The target is a bacterial zinc/iron-chelating domain-containing protein.

Target sequence: MGSEDRCAELFSCTLCGDCCKGFGGTYLTEADIVAIARYIGVSTQRLKADYTCKSGQRRVIAQGDNGYCIFWDKVCTIHPVKPRMCRQWPFIPGVLVDVANWHAMAASCPGMNTDVPDRKITECVKRSLQT

Starting binder sequence: SKKDLEDIMELFKQFKGILNSDLSLDDRAETALELIGMIYKVFVRAGFKDKKRAKKVEKNLEKLAKLVDNPDAKDEAISIADEAYRLVEEEKNN

Predicted starting complex, target first:
Amino acid sequence: MGSEDRCAELFSCTLCGDCCKGFGGTYLTEADIVAIARYIGVSTQRLKADYTCKSGQRRVIAQGDNGYCIFWDKVCTIHPVKPRMCRQWPFIPGVLVDVANWHAMAASCPGMNTDVPDRKITECVKRSLQT
Amino acid sequence: SKKDLEDIMELFKQFKGILNSDLSLDDRAETALELIGMIYKVFVRAGFKDKKRAKKVEKNLEKLAKLVDNPDAKDEAISIADEAYRLVEEEKNN
């Protein structure tokens, strides 16, 4: 990150847990499955069976009975190996389609800074997705 | 609240824009799924007065979550999102 690059000011997670609660799910790549299984000490077969479910043709993280991600327990218990979708948030491709997404997303994510020019938001998201 | 319902309507517009975008299938599916999650959070916060309407919107969100990774289901997903948008609009106006 260059010395004049202020992309780090766009997002600072407040650990509110809102992204771990609710509906929709989080897709898991094969790399995510391997990393999480290794971290919690189970086989990938066990992880798939006990900690994921299908949504359409893809696997998502299972939800606990309380409506939270199965790995949420007052904190994300897999934070060091959280899935790619969680690591990318809020720097997602939808912002590049329409920067209005950033502003709509900020309504439910307190860590997002909307007091930044749209062009800068777009530049930072693009850079984040290229890495 | 009325603001929450307006936010849901804007999020549905963004959802349809994502489905119609040039993104790869993986990027479209992931972004669309994230938007469904956000819609659901605002939907719960909004507190629909009409419980039958609320159940229909919730069911539509469940259907959308299972369809967004299927490129052959784009027209169906848009149709479901349009129905949900209309139901939210009705809730806002009543």

All structures and binding outcomes below were predicted by computer, not measured.

## Round 1: L23H+E30D+L35K

L23H+E30D+L35K made a poorer predicted binder than the starting design. Binder Leu23, in a loop, had rested on target Pro93 and Val97; histidine traded Val97 for Leu96. On binder helix 2, Asp30 kept the salt bridge to target Arg84 but no longer reached Tyr27, while Lys35 gained a hydrogen bond to target Asn101. Binder Ile18 also left target Gly94 and Val97, so lost nonpolar contact may have outweighed the new bond.

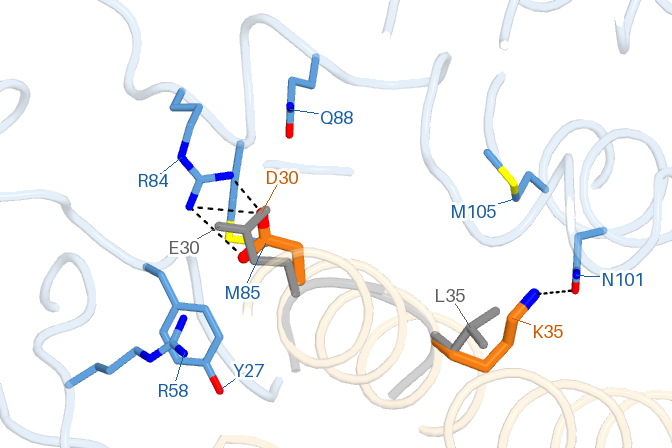
E30D and L35K near target Tyr27, Arg84 and Asn101, with old side chains gray, new ones orange and target residues blue. Throughout, dashed lines are the polar contacts of just the one model drawn; the text goes by what most predictions agree on, which may be fewer bonds.

## Round 2: D27M+E30Y+M38K

D27M+E30Y+M38K, all on helix 2, was expected to hurt. Binder Met27 touched target Pro93 as aspartate had, and Lys38 exchanged target Met105 for a hydrogen bond to Ser108. Binder Tyr30 reached target Gln88 and Pro93 but gave up Tyr27 and the Arg84 salt bridge. Binder Glu30 had been replaced in both rounds, hinting that its length and charge suited this site.

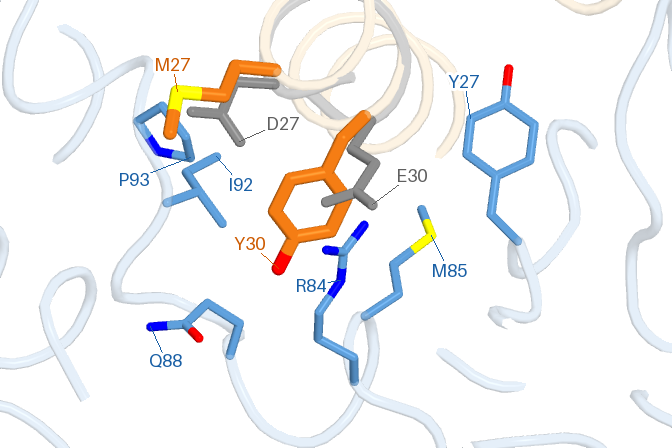
E30Y and D27M near target Tyr27, Arg84, Gln88 and Pro93.

## Round 3: E10W

E10W was a predicted gain and became the best design so far. Binder Glu10, on helix 1, had only grazed target Ala100, whereas tryptophan lay against Ala100 and Ala104. Alanines leave room for a broad ring to settle on a helix, which probably buried more nonpolar surface. Elsewhere, some contacts were lost, and binder Thr31 gained a hydrogen bond to the backbone of target Gly94.

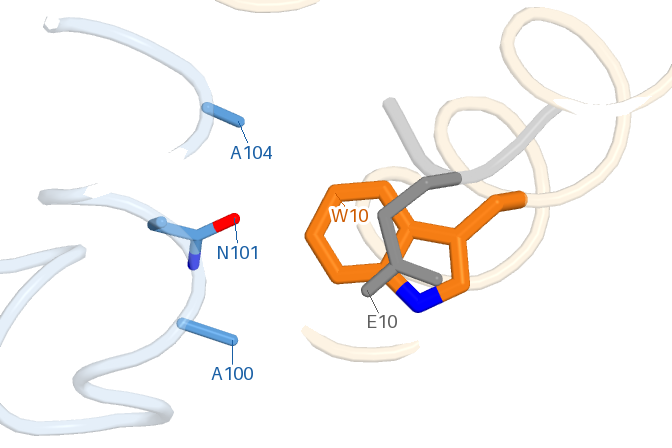
E10W beside target Ala100, Asn101 and Ala104.

## Round 4: W10Q+L23M+E34V

W10Q+L23M+E34V gave a predicted loss against the E10W design. Binder Gln10 made no lasting contact with the target, surrendering the alanine patch. Binder Met23 kept its neighbours and added target Gly94, while Val34, on helix 2, held target Trp89 but lost Met85. Removing the tryptophan was a likely cause, although the other edits may have contributed.

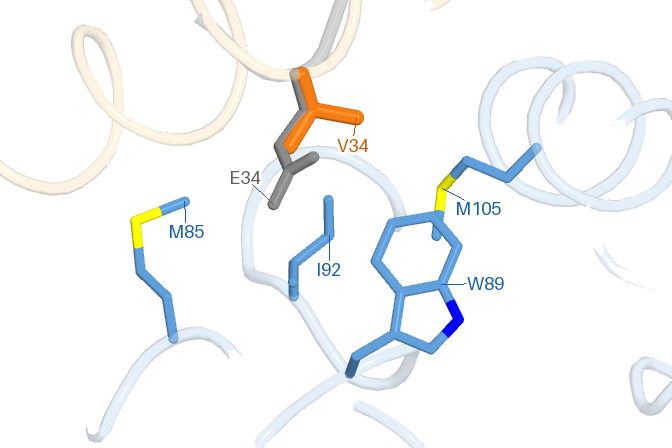
E34V near target Met85, Trp89 and Ile92.

## Round 5: Q14V+K41A

Q14V+K41A left predicted binding about the same, so the E10W design stayed. On helix 1, binder Val14 touched target Asn101 instead of hydrogen bonding to Asp98. On helix 2, Ala41 merely touched target Asp18, where lysine had formed a salt bridge and a bond to the backbone. These polar links may have been worth little, or new helix 1 contacts with target His103, Ala104 and Ala107 may have compensated.

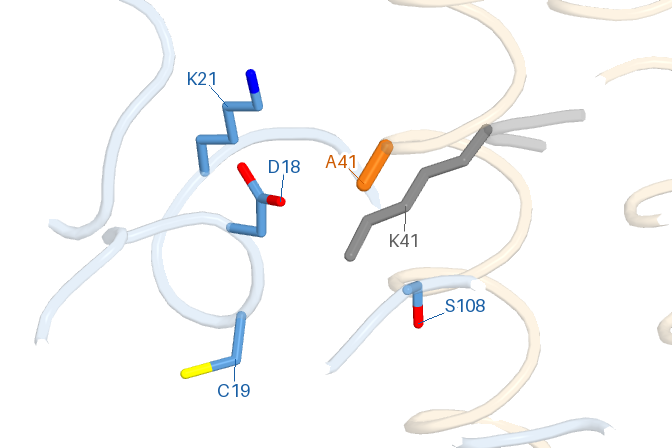
K41A near target Asp18, Lys21 and Ser108.

## Round 6: E62D+D69E

E62D+D69E made no clear predicted difference and was not kept. Binder residue 62, on helix 3, touched target Phe23 at either length. In the following loop, Glu69 retained the salt bridge to target Arg58 and added contact with Gly56 and Gln57, but lost the bond to the Arg58 backbone. Both edits preserved charge and the main partners, consistent with the outcome.

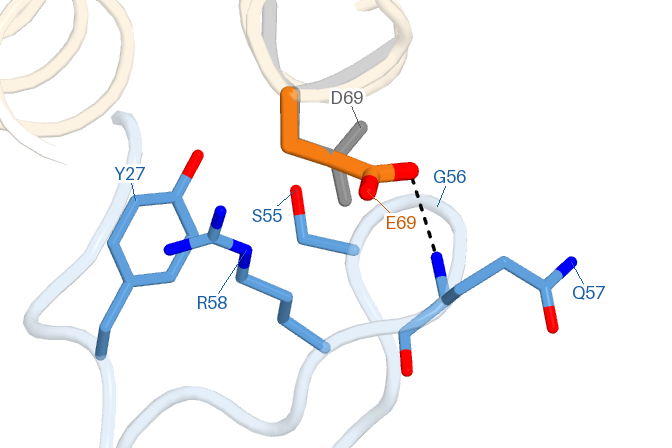
D69E beside target Gly56, Gln57 and Arg58.

## Round 7: E34H

E34H was predicted to be neutral and was set aside. Like glutamate, binder His34 lay against target Met85 and Trp89, and it also reached Ile92. The negative charge therefore seemed dispensable among these nonpolar residues, although the added contact brought no evident benefit.

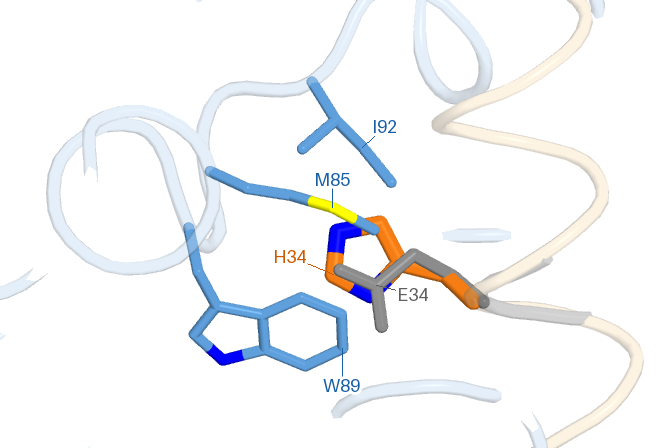
E34H among target Met85, Trp89 and Ile92.

## Round 8: N20Q

With N20Q, predicted binding was essentially unchanged, and the edit was dropped. Neither amide at this helix 1 position engaged the target consistently, so the extra length had little to act on.

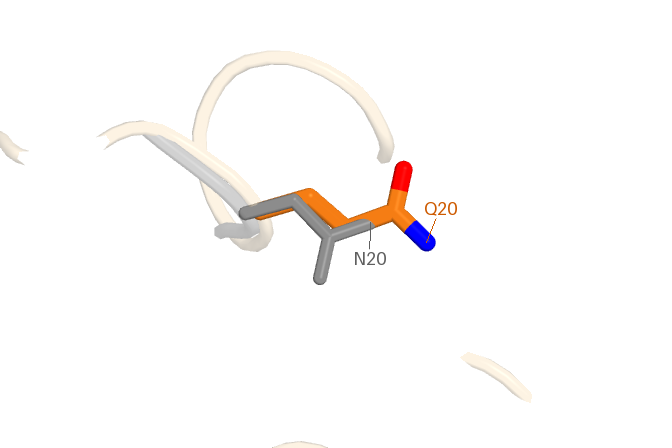
N20Q, with no target residue close enough to be drawn.

## Round 9: E34Y

E34Y was expected neither to help nor to hurt, and was not retained. Binder Tyr34 kept target Met85 and Trp89, added Ile92 and hydrogen bonded to the Met85 backbone. A new bond must repay the cost of displacing water, which may be why the richer contacts yielded nothing.

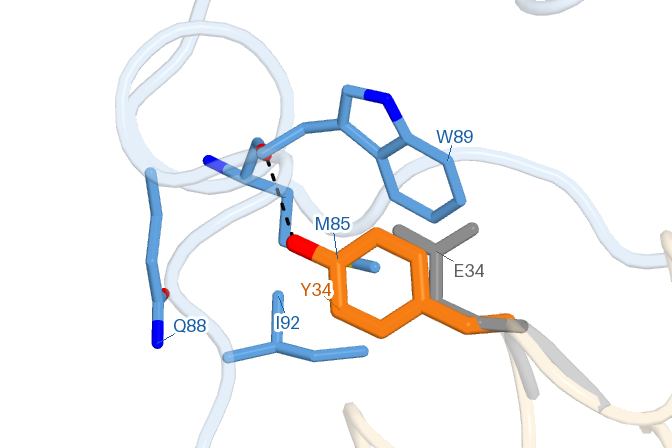
E34Y near target Met85, Trp89 and Ile92.

## Round 10: L25P

L25P produced no appreciable predicted change and was left behind. Binder Leu25 had only brushed target Arg58, and proline stayed clear of the target. Proline often disrupts helices, but its place at the start of helix 2 probably made it tolerable.

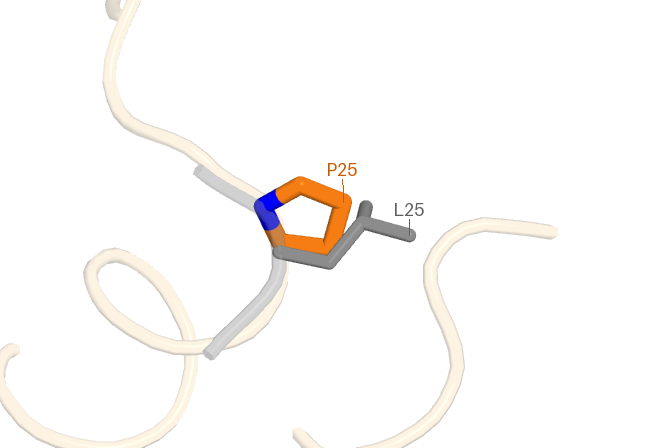
L25P, with no target residue near enough to be shown.

## Round 11: E34F+I36G+A65D

E34F+I36G+A65D was a poorer predicted binder than the best design so far. Binder Phe34 met the same target residues as the earlier rings, and Asp65, on helix 3, added a hydrogen bond to the backbone of target Gly24. Gly36 lost isoleucine's contact with target Phe23. Glycine could also have loosened helix 2, but the effects could not be separated.

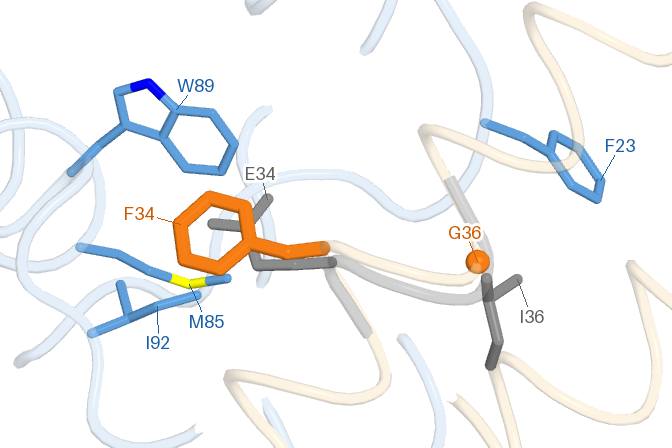
E34F and I36G near target Phe23, Met85 and Trp89.

## Round 12: D26E+A29N+E34D

D26E+A29N+E34D brought a large predicted loss. Beforehand, binder Asp26 had paired with target Arg58, Ala29 had sat against Tyr27, and Glu34 had lain on Met85 and Trp89. The variant could not be placed reliably on the target, so no new contacts could explain the result. Asparagine may have crowded the tyrosine, or the short aspartate may have brought charge too near a nonpolar surface.

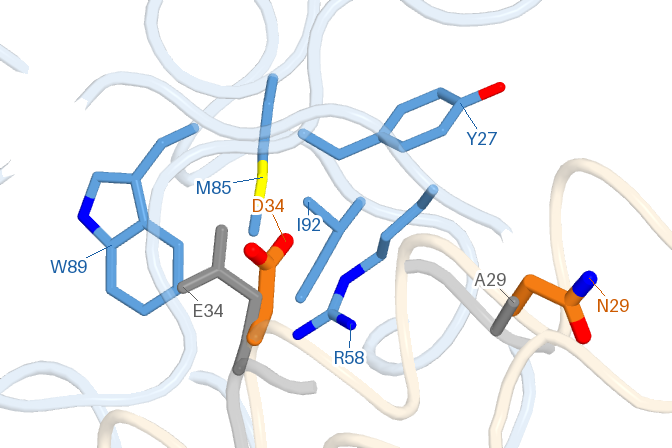
E34D and A29N near target Tyr27, Met85 and Trp89.

## Round 13: E34A+K41R

E34A+K41R was expected to hurt binding. Binder Ala34 lost target Met85 and only skimmed Trp89 and Ile92. Binder Arg41 bonded to the backbones of target Asp18 and Lys21 but lacked lysine's salt bridge. Since that bridge had been lost without evident harm in round 5, the shrunken side chain at 34 was the likelier culprit.

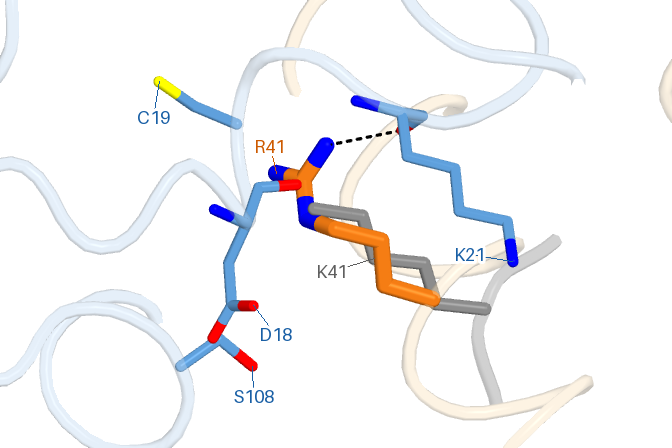
K41R beside target Asp18 and Lys21.

## Round 14: E34Y+K41R+D82E

E34Y+K41R+D82E came out level in predicted binding, leaving the E10W design in place. Binder Tyr34 repeated its round 9 contacts, Arg41 again lacked the bridge to target Asp18, and residue 82, on helix 4, remained off the interface. Arginine was thus tolerated alongside a large residue at 34, supporting the suspicion that alanine had been too small.

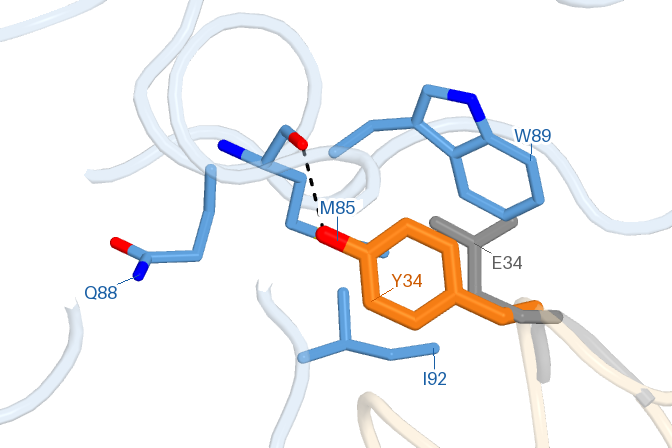
E34Y near target Met85, Gln88 and Trp89.

## Round 15: E34H+M38R+K41I

E34H+M38R+K41I was a better predicted binder and became the best design so far. Binder His34 again added target Ile92. Binder Met38 had touched target Ala104 and Met105; arginine instead lay along Trp89 and hydrogen bonded to both the side chain and backbone of Ser108. Binder Ile41 replaced lysine's polar links with close contact to target Asp18 and Ser108. Because E34H alone had been neutral, the gain probably involved the edits at 38 or 41, perhaps all three together.

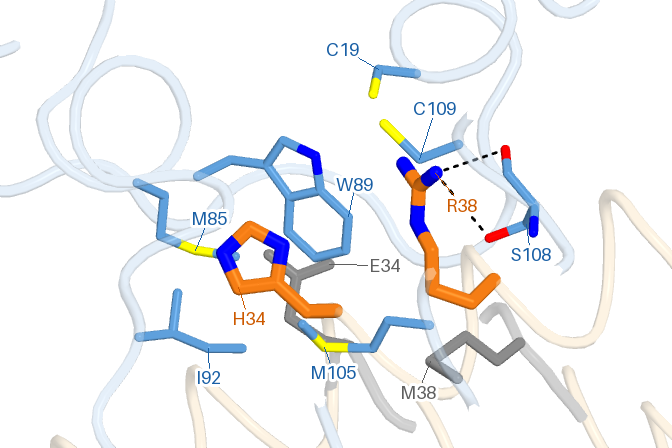
M38R and E34H near target Met85, Trp89, Ile92 and Ser108.

## Round 16: L23Y+V42T

For L23Y+V42T, the predicted loss against the round 15 design was large. Binder Tyr23 kept target Pro93 but lost Val97, and Thr42, on helix 2, weakened valine's contact with target Ser108. Helix 1 also shed contacts with target His103, Ala104 and Ala107. As in round 1, a ring at 23 coincided with losing Val97, suggesting a poor fit, though neither ring was tested alone.

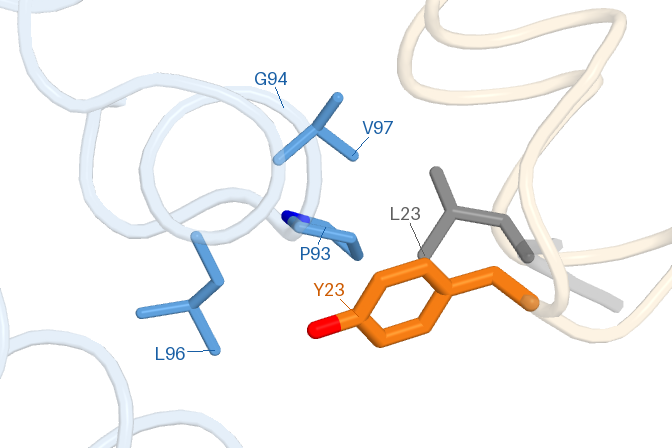
L23Y near target Pro93 and Val97.

## Round 17: Q14R+E62D

Q14R+E62D was expected to help, and both edits entered the best design so far. Binder Gln14 had touched target Ala100 and bonded to the Asn101 backbone. Arginine gave up that bond but stretched along target Ala100, Asn101 and Ala104 and formed a salt bridge with Asp98. Binder Asp62 simply preserved contact with target Phe23. Arginine's long stem and charged tip were the more plausible source of the gain, although Q14R was not isolated.

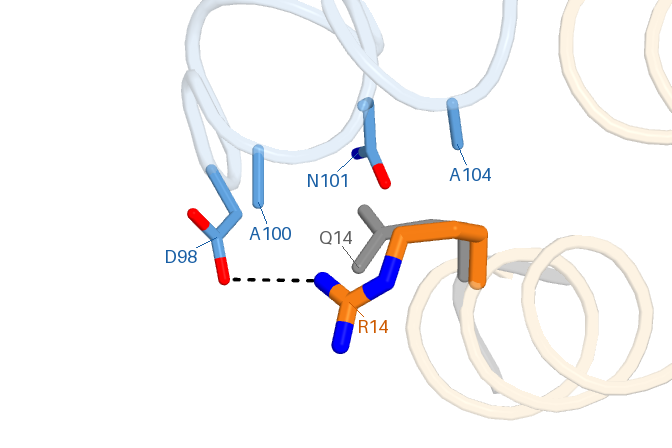
Q14R beside target Asp98, Ala100, Asn101 and Ala104.

## Round 18: L25E+D26E+R45E

L25E+D26E+R45E, all on helix 2, left predicted binding much as it was and was not adopted. Binder Glu25 lay off the interface, and Glu45 lost arginine's bond to the backbone of target Ala107. Binder residue 26 switched from target Arg58 to Arg84, while Glu30 picked up Arg58 and Asp69 lost its bridge there. The acids apparently could trade partners, which also suggested that D26E alone had not caused the round 12 loss.

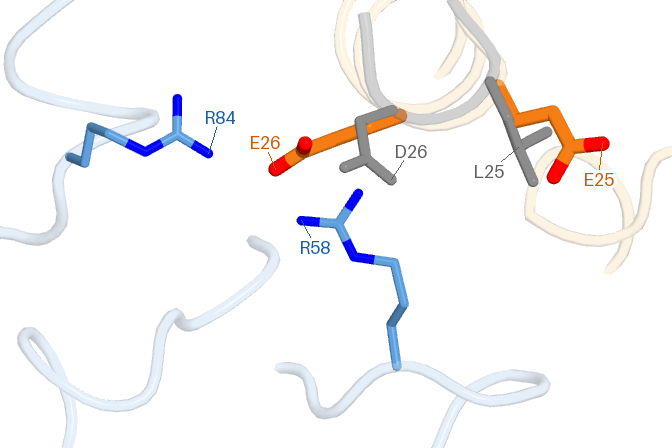
D26E and L25E near target Arg58 and Arg84.

## What the target wants

The best design overall came from round 17 and carried E10W+Q14R+E34H+M38R+K41I+E62D. It was a far better predicted binder than the start, with a confidently modelled interface.

Final binder sequence: SKKDLEDIMWLFKRFKGILNSDLSLDDRAETALHLIGRIYIVFVRAGFKDKKRAKKVEKNLDKLAKLVDNPDAKDEAISIADEAYRLVEEEKNN

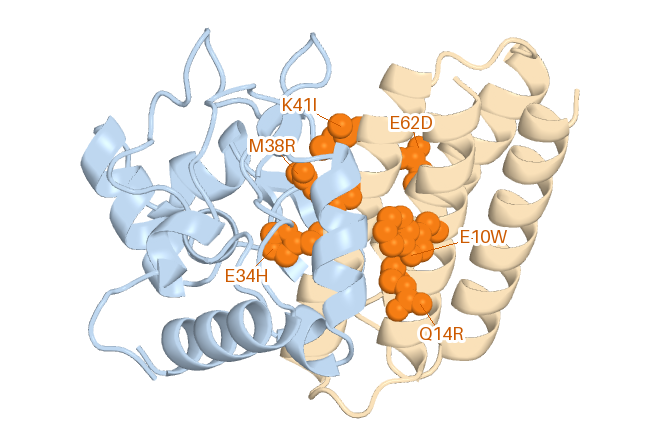
The final complex, with the target pale blue, the binder pale orange and side chains that differ from the start as orange spheres.

On binder helix 1, the predictions favor a broad aromatic residue at 10 against target His103 and Ala104, the only gain traced to a single edit. They also favor arginine at 14, reaching target Asp98, and retaining aliphatic side chains at 18 and loop position 23 over target Val97.

On helix 2, they favor histidine or a similarly substantial residue at 34 against target Met85 and Trp89, combined with arginine at 38 and isoleucine at 41 around target Ser108. The best design also kept acids at binder 26, 30 and 69 facing target Arg58 and Arg84, a small residue at 29 against target Tyr27, and binder Tyr40 and Leu61 against target Phe23.

Changes to avoid, all inferred from combined edits, include rings at binder 23, replacing Glu30, short side chains at 34, glycine at 36, and polar replacements at 29 or 42. Edits at binder 20, 25 and 82, away from the main contacts, offered no predicted benefit.